# Nanobody replacements against a bacterial HepT family toxin

The starting design is a 113-residue nanobody (VHH) that sits against a mostly helical face of its target, a bacterial HepT family RNase toxin from a type VII toxin-antitoxin system. Nothing here is measured in a lab: structures and outcomes alike are computed.

Target sequence: MKRVLLNKIESIERCVKRIDDIYEGDIEKLNDYLYQDAIVLNIQRACQQSIDLSMYLCSKLGLGIPKDSRDSFRLLKSKGILTENTSNLMEKMVGFRNVVIHEYQDVELEVIKFIVKKGSKDFLTYTREILSYLKNLEEKEN

Starting design: DVQLVESGGGLVQPGGSLRLSCAASESILKSKGMAWYRQGPGEQRELVAVIFKGGSTDYADSVKGRFTISRDNAKNMVYLLMSNLRPEDTAVYYCNRGSNGPWGQGTQVTVSS

Folding the sequences together gives this model.
Amino acid sequence: MKRVLLNKIESIERCVKRIDDIYEGDIEKLNDYLYQDAIVLNIQRACQQSIDLSMYLCSKLGLGIPKDSRDSFRLLKSKGILTENTSNLMEKMVGFRNVVIHEYQDVELEVIKFIVKKGSKDFLTYTREILSYLKNLEEKEN
Amino acid sequence: DVQLVESGGGLVQPGGSLRLSCAASESILKSKGMAWYRQGPGEQRELVAVIFKGGSTDYADSVKGRFTISRDNAKNMVYLLMSNLRPEDTAVYYCNRGSNGPWGQGTQVTVSS
């Protein structure tokens, strides 16, 4: 269990680093559709890896079957593993990813900038809260 | 204007391999990178792989570990090496410099037993 969760956390954090590597803080890159496509791909990947981690925890802890991807975060919140703020931010990220995928239309550059900068922090806050839970499990076991 | 011509598609059995080619005009050497997209039956077009000017790559999760994007700047070519092909890889494959178009005719890949 602990090793599986740590591997999933590392995968999420590598994905966040990849988003930063593509963007490199260069605003001009975000005007190019190739860069936008690559960034969206990595946001989708980070979202899916976070969902997979949350689903794994729900199953392992017997929290029931999440109704959908977003519900996995709500169940962890109700168990006290995620804060309400983190659960809400992760749910919004999944919903926003879905809009970006299905709305193959003009996405304002400011929205893309916001997702790239804000999303990186949200994913890392999520992984940090999961790591804090793992630490509490070890202390409780012993 | 950049002209992009995809080739190398065909019918292949599951587990098989194909190499797709994308021939581009001279201006591709100045581009920020190139990508492969695919569109399966009744599906939306999706990004499969990207290679940036500096050589870094990225892949959709559905193909990671099975597909390799590469380029040959001297020949002005971009390739997609596909291995361990599955029926769900069946699609028309396109190369482009981003999802905003325009699109070529693409090359059909069909994975069937």

Numbering is sequential along each chain, with no antibody scheme, and residues are the binder's unless marked as the target's.

In CDR2, V50 and F52 lie against a largely hydrophobic patch around target L34, while D58 and framework D61 pair with target arginines. Framework Y37 and L47, along with CDR3 S99, gather around target D37. CDR1 K32 rests on target Y35, and CDR3 N100 on target Y33.

Each round modifies the parent, the best design so far, and its replacements are carried forward only where stated.

## Round 1: G33->S

G33 in CDR1 just grazes target L34. The G33->S variant looks like a far worse binder than the parent in the prediction. No reliable pose emerges. The site may have no room for a side chain, or may need a backbone shape that only glycine adopts easily.

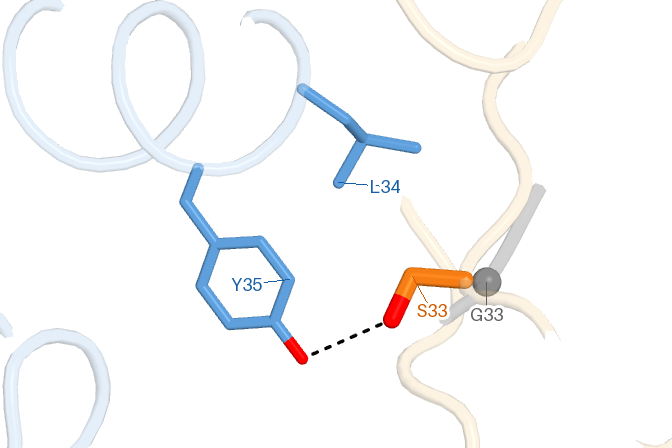
G33->S near target L34 and Y35, with the old side chain gray, the new one orange and target residues blue. Dashes in these pictures mark polar contacts in a single prediction; some don't hold up in repeat predictions, and the text doesn't count them.

## Round 2: Y59->V

Y59 in CDR2 hydrogen-bonds to target R45 through its backbone. The predicted binding verdict for Y59->V is steady, and the parent stays. Valine keeps that bond, which probably explains why the ring is dispensable. Framework K64 also stops sitting near the like charge of target R45, with no evident benefit.

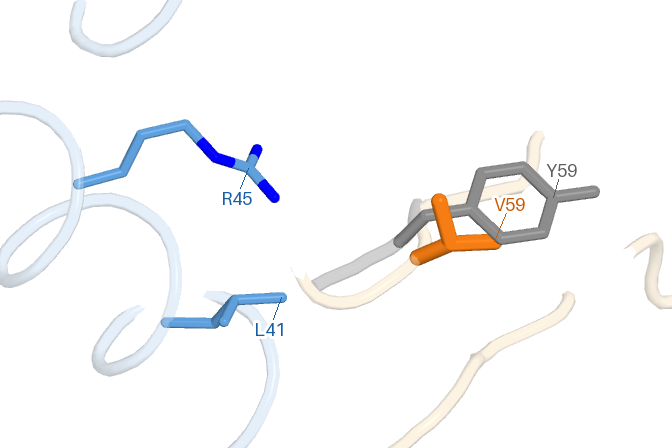
Y59->V beside target L41 and R45.

## Round 3: G33->K, D58->G and S99->T

G33 brushes target L34, D58 forms salt bridges with target R18 and R45 and a hydrogen bond to target N42, and S99 bonds to target D37 through both backbone and side chain. Should the binder carry all three replacements, its affinity is expected to fall sharply. The variant has no dependable pose. Crowding at 33 and the missing charge at 58 are both plausible causes, but the replacements cannot be judged separately.

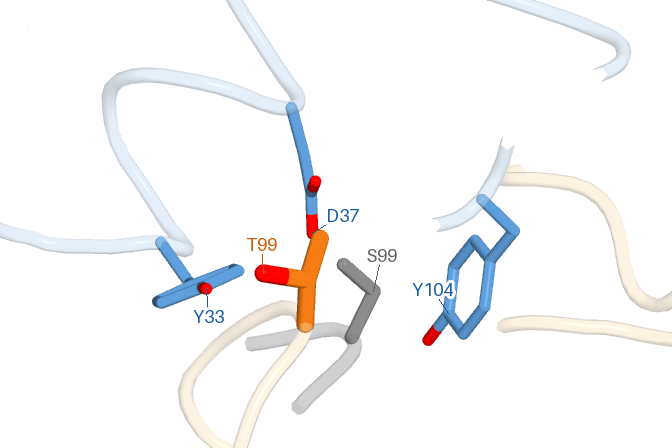
S99->T, laid onto the parent's pose, with target Y33, D37 and Y104.

## Round 4: D58->N, Y59->F and N100->A

D58 pairs with the two target arginines, the Y59 backbone bonds to target R45, and N100 rests on target Y33. Predicted affinity for this variant goes down. N58 only skims target R18, I22 and N42, and F59 loses the backbone bond, though A100 still lies against target Y33. K64 now approaches the like charge of target R18. Asparagine has aspartate's shape without its charge, so the lost salt bridges are a likely cause, though this round does not isolate them.

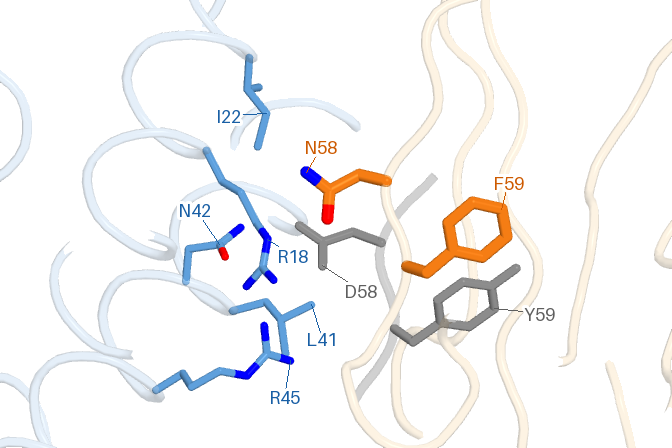
D58->N and Y59->F among target R18, I22, L41, N42 and R45.

## Round 5: F52->N

The F52 ring in CDR2 nestles against target I22, L34, Y35 and A38. With F52->N in place, the binder is predicted to underperform the parent by a wide margin. It finds no convincing placement. A small polar amide is probably a poor cover for this greasy patch.

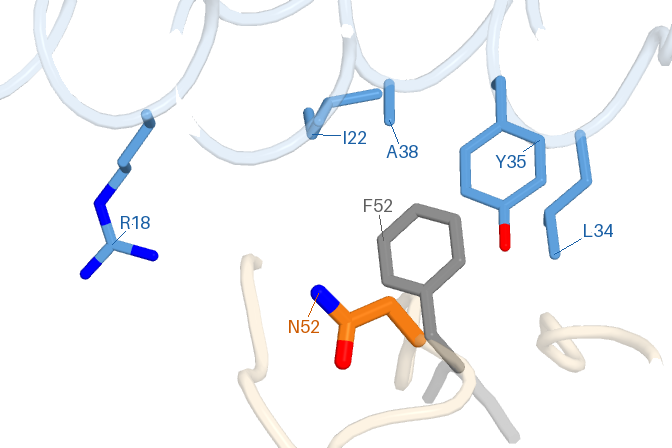
F52->N with target R18, I22, L34, Y35 and A38.

## Round 6: D58->A

D58 links target R18, N42 and R45. As modelled, the D58->A variant looks like a much weaker binder than the parent. Its position on the target becomes uncertain. Alanine offers neither charge nor side-chain hydrogen bonds, and because it is the only replacement, the result suggests that the carboxylate is an anchor.

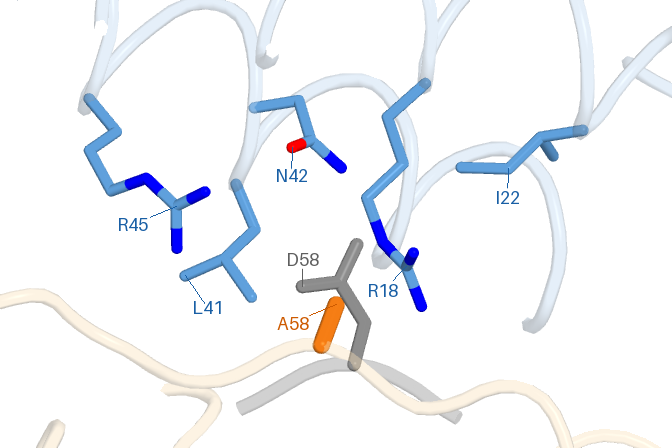
D58->A with target R18, I22, L41, N42 and R45.

## Round 7: D58->F

The same aspartate sits between the positive charges of target R18 and R45. The computed binding verdict for D58->F is greatly worsened. The ring does lie against target A38, L41 and N42, but the salt bridges are gone, F52 leaves target A38, and Y59 loses its bond to target R45. K64 trades proximity to target R45 for target R18. Hydrophobic bulk apparently cannot stand in for charge here, and it seems to disturb its neighbors.

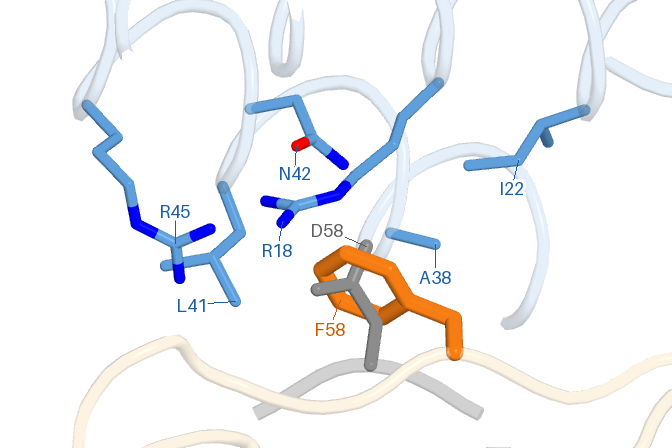
D58->F amid target R18, I22, A38, L41, N42 and R45.

## Round 8: S56->G, T57->Q and Y59->F

In CDR2, S56 lightly touches target R18, while the backbones of T57 and Y59 bond to target R18 and R45 respectively. Should the binder carry these replacements, its predicted affinity holds about steady, so the parent stays. G56 makes no consistent contact, but Q57 and F59 keep both backbone bonds. This stretch likely tolerates change because its main contacts do not use side chains.

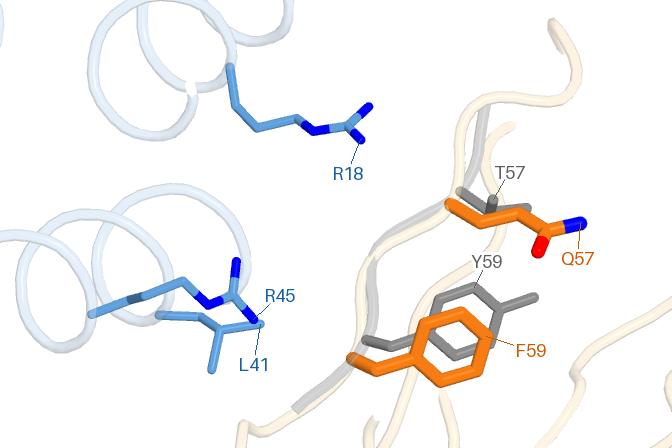
T57->Q and Y59->F beside target R18, L41 and R45.

## Round 9: Y59->I

Y59 meets target R45 through a backbone hydrogen bond. Predicted affinity for the Y59->I variant goes up, and it becomes the parent. Isoleucine keeps the same bond. Elsewhere, K32 gains packing against target L34, and D58 settles against target R18 while giving up its salt bridge to target R45. A subtle reseating may be responsible, but the contacts do not explain why isoleucine helps when the similar valine does not.

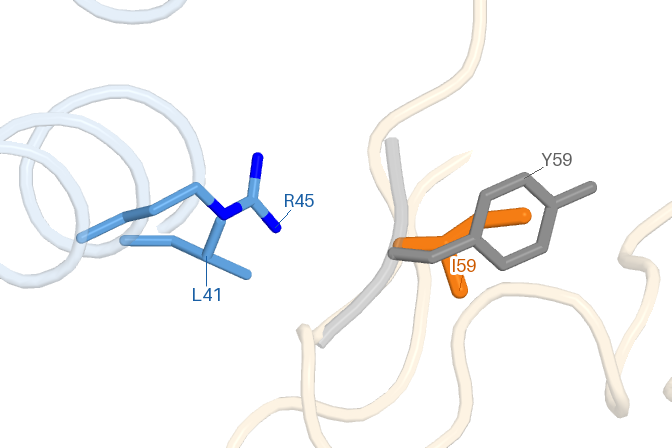
Y59->I beside target L41 and R45.

## Round 10: G33->N

G33 makes only glancing contact with target L34. With G33->N in place, the modelled binder appears to fall far short of the parent. No trustworthy pose results. Asparagine can often adopt glycine-like backbone angles, so this outcome hints that lack of space is part of the problem.

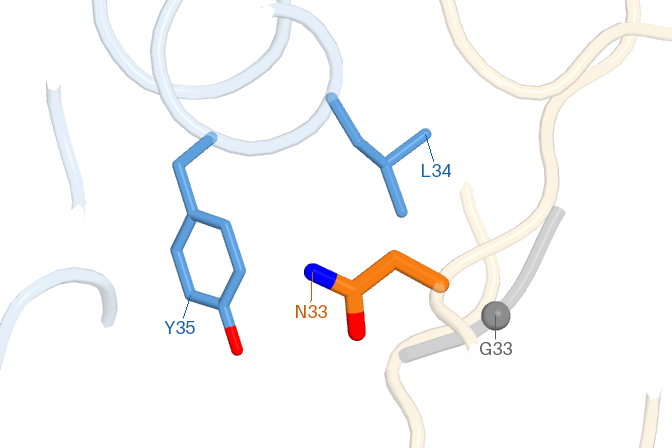
G33->N, laid onto the parent's pose, near target L34 and Y35.

## Round 11: G98->A

G98 in CDR3 lies just within reach of target Y33, L34 and D37. The G98->A variant looks, by prediction, like a far poorer binder than the parent. Its docking is no longer well defined. Even a methyl group may crowd this close approach or reshape the loop that holds the backbone of residue 99 against target D37.

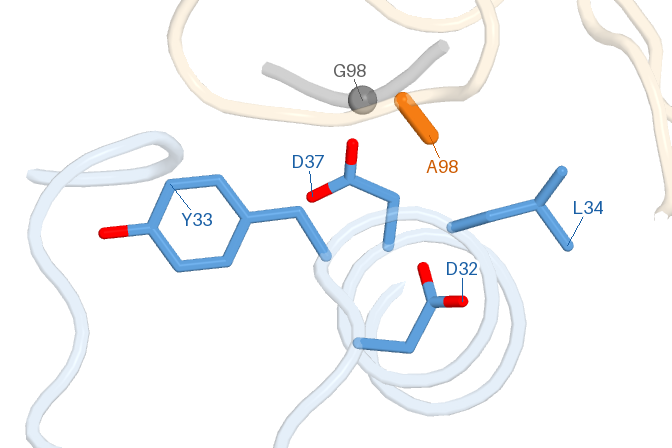
G98->A with target D32, Y33, L34 and D37.

## Round 12: S99->Y

S99 hydrogen-bonds to target D37 through its backbone and its hydroxyl. The predicted binding verdict for S99->Y is improved, and this variant is the new parent. Tyrosine keeps the backbone bond and exchanges the other for packing against target Y104. Framework Q44 gains hydrogen bonds to the backbone of target V100, I101 and Y104, while K32 slips off target L34. The aromatic contact probably helps seat the binder against this second stretch of the target.

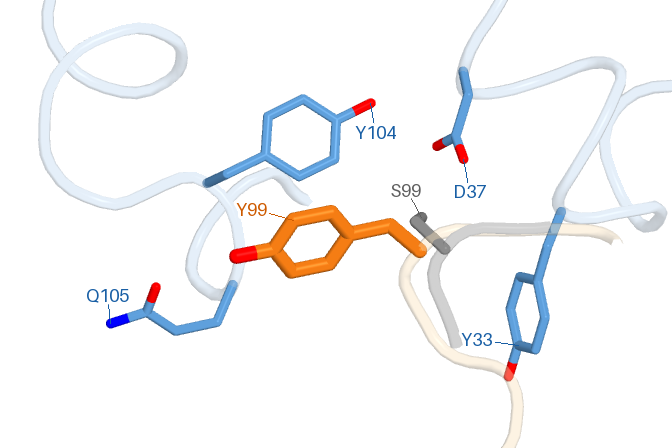
S99->Y with target Y33, D37, Y104 and Q105.

## Round 13: S56->W

In the current parent, S56 hydrogen-bonds to target R18. Should the binder carry S56->W, its affinity is predicted to fall. Tryptophan lies against target R18 and I22, and D58 regains its salt bridge to target R45, but the serine's bond is lost. Since glycine is tolerated here alongside the other replacements of round 8, awkward bulk may matter more than the missing hydroxyl.

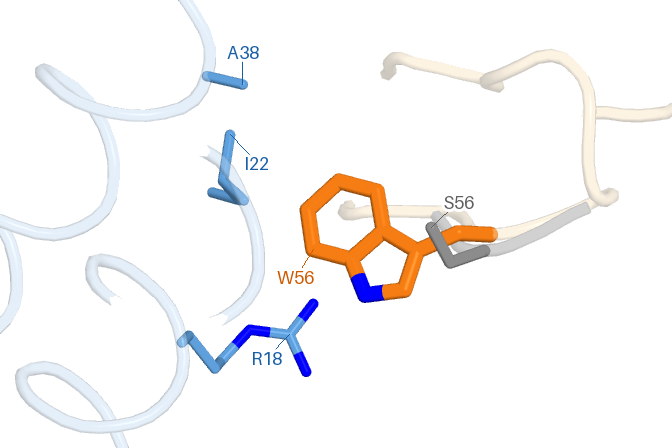
S56->W with target R18, I22 and A38.

## Round 14: F52->I, Y99->F and G101->D

F52 covers target I22, L34, Y35 and A38. Y99 bonds to target D37 and leans on target Y104, and G101 in CDR3 grazes target Y33. Predicted affinity for this variant drops steeply. It yields no credible pose. Given round 5, losing the ring at 52 is a reasonable suspect, but the missing hydroxyl at 99 or the new charge at 101 could also contribute.

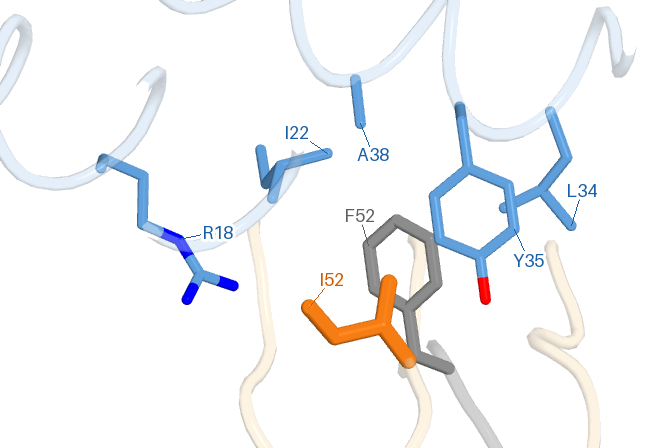
F52->I with target R18, I22, L34, Y35 and A38.

## Round 15: K32->Q, N100->K and G101->Q

K32 rests on target Y35, N100 rests on target Y33, and G101 hardly reaches that same tyrosine. With these replacements in place, the binder is predicted to outbind the parent, and all three are carried forward.

Q32 adds a hydrogen bond to its packing on target Y35. K100 lies along target Y33 and Q105 and bonds to the backbone of target V107, while Q101 presses against target Y33. Q44 adds a bond to the backbone of target E103. Long side chains with polar tips likely suit this edge because they can both pack and hydrogen-bond, though no single replacement can take the credit.

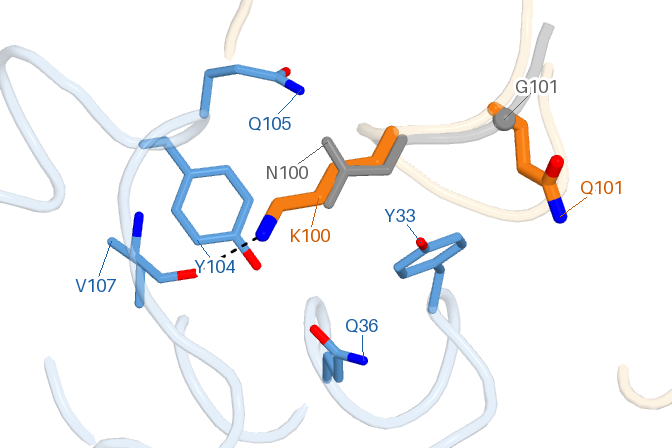
N100->K and G101->Q with target Y33, Q36, Y104, Q105 and V107.

## Round 16: Q32->K, Y99->S and K100->N

These replacements restore three starting residues. In the parent, Q32 engages target Y35, Y99 contacts target D37 and Y104, and K100 reaches target Y33, Q105 and V107. The variant looks like a far worse binder than the parent, as computed.

K32 merely brushes target D32, S99 bonds to target D37 without packing on target Y104, and N100 keeps only target Y33. Q44 loses its bonds to target V100, I101 and E103. F52 regains target I22 and D58 its salt bridge to target R45, but these apparently cannot offset the loosened grip on the second stretch.

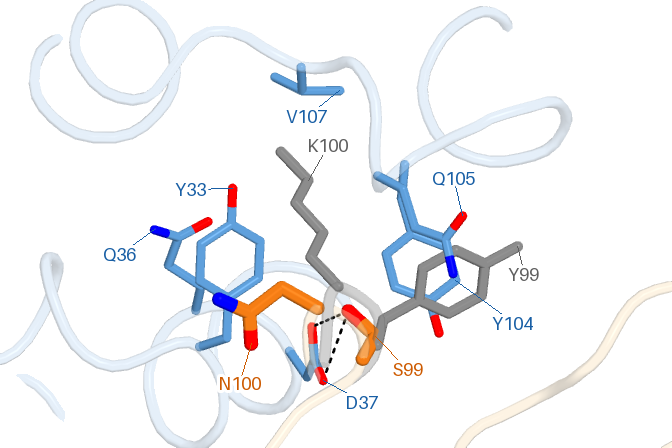
Y99->S and K100->N with target Y33, Q36, D37, Y104, Q105 and V107.

## Round 17: G33->F

G33 still sits at the edge of target L34. The modelled binding verdict for G33->F is severely worsened. No pose can be assigned with confidence. A hydrophobic ring might seem a match for leucine, but this result and those for serine and asparagine suggest that the site has no place for a side chain.

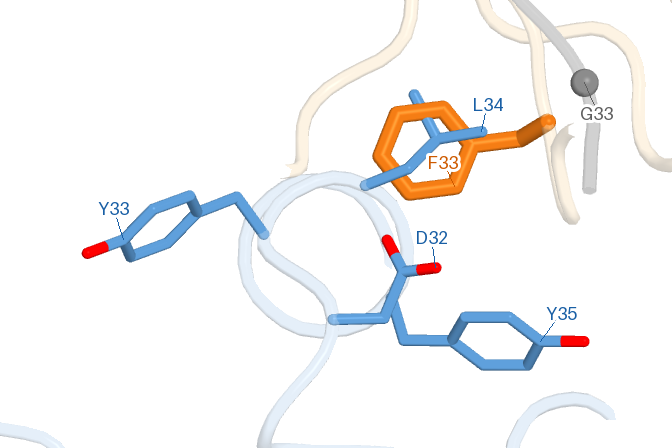
G33->F, laid onto the parent's pose, with target D32, Y33, L34 and Y35.

## Round 18: F52->A

F52 now lies against target L34, Y35 and A38. Should the binder carry F52->A, its affinity is expected to fall a long way. Alanine retains only a faint contact with target Y35, and Q44 loses its bonds to target V100, I101 and E103. The ring probably both fills the patch and steadies the binder's overall orientation.

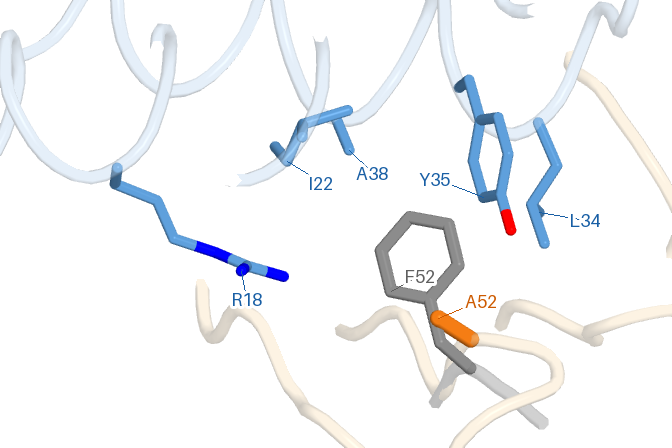
F52->A with target R18, I22, L34, Y35 and A38.

## The final design and what the target wants

The best design overall comes from round 15 and carries K32->Q, Y59->I, S99->Y, N100->K and G101->Q. Its interface is modelled with confidence, and it is predicted to bind far better than the starting design.

Final design: DVQLVESGGGLVQPGGSLRLSCAASESILKSQGMAWYRQGPGEQRELVAVIFKGGSTDIADSVKGRFTISRDNAKNMVYLLMSNLRPEDTAVYYCNRGYKQPWGQGTQVTVSS

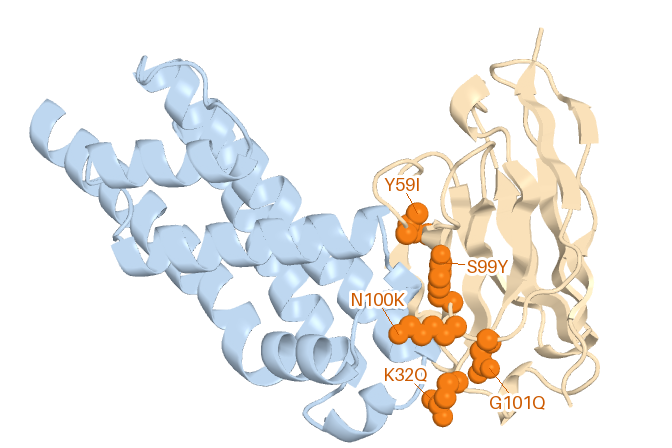
The whole final complex, with the target pale blue, the binder pale orange and side chains that differ from the start as orange spheres.

The predictions favor keeping two anchors: the aromatic F52 on target L34, Y35 and A38, and the negative D58 against target R18 and N42. They also favor glycine at 33 and 98, where contacts are light but space or backbone shape seems restrictive. Y37, L47, V50 and D61 support the interface, though none is varied here.

Around that core, the predictions favor isoleucine at 59, for unclear reasons, and tyrosine at 99 to reach target Y104, accompanied by Q44 bonding to the nearby target backbone. Long polar side chains, Q32, K100 and Q101, are favored as a group around target Y33 and Y35.

The predictions argue against adding a side chain at 33 or 98, shrinking the ring at 52, removing the charge at 58, or placing a bulky residue at 56.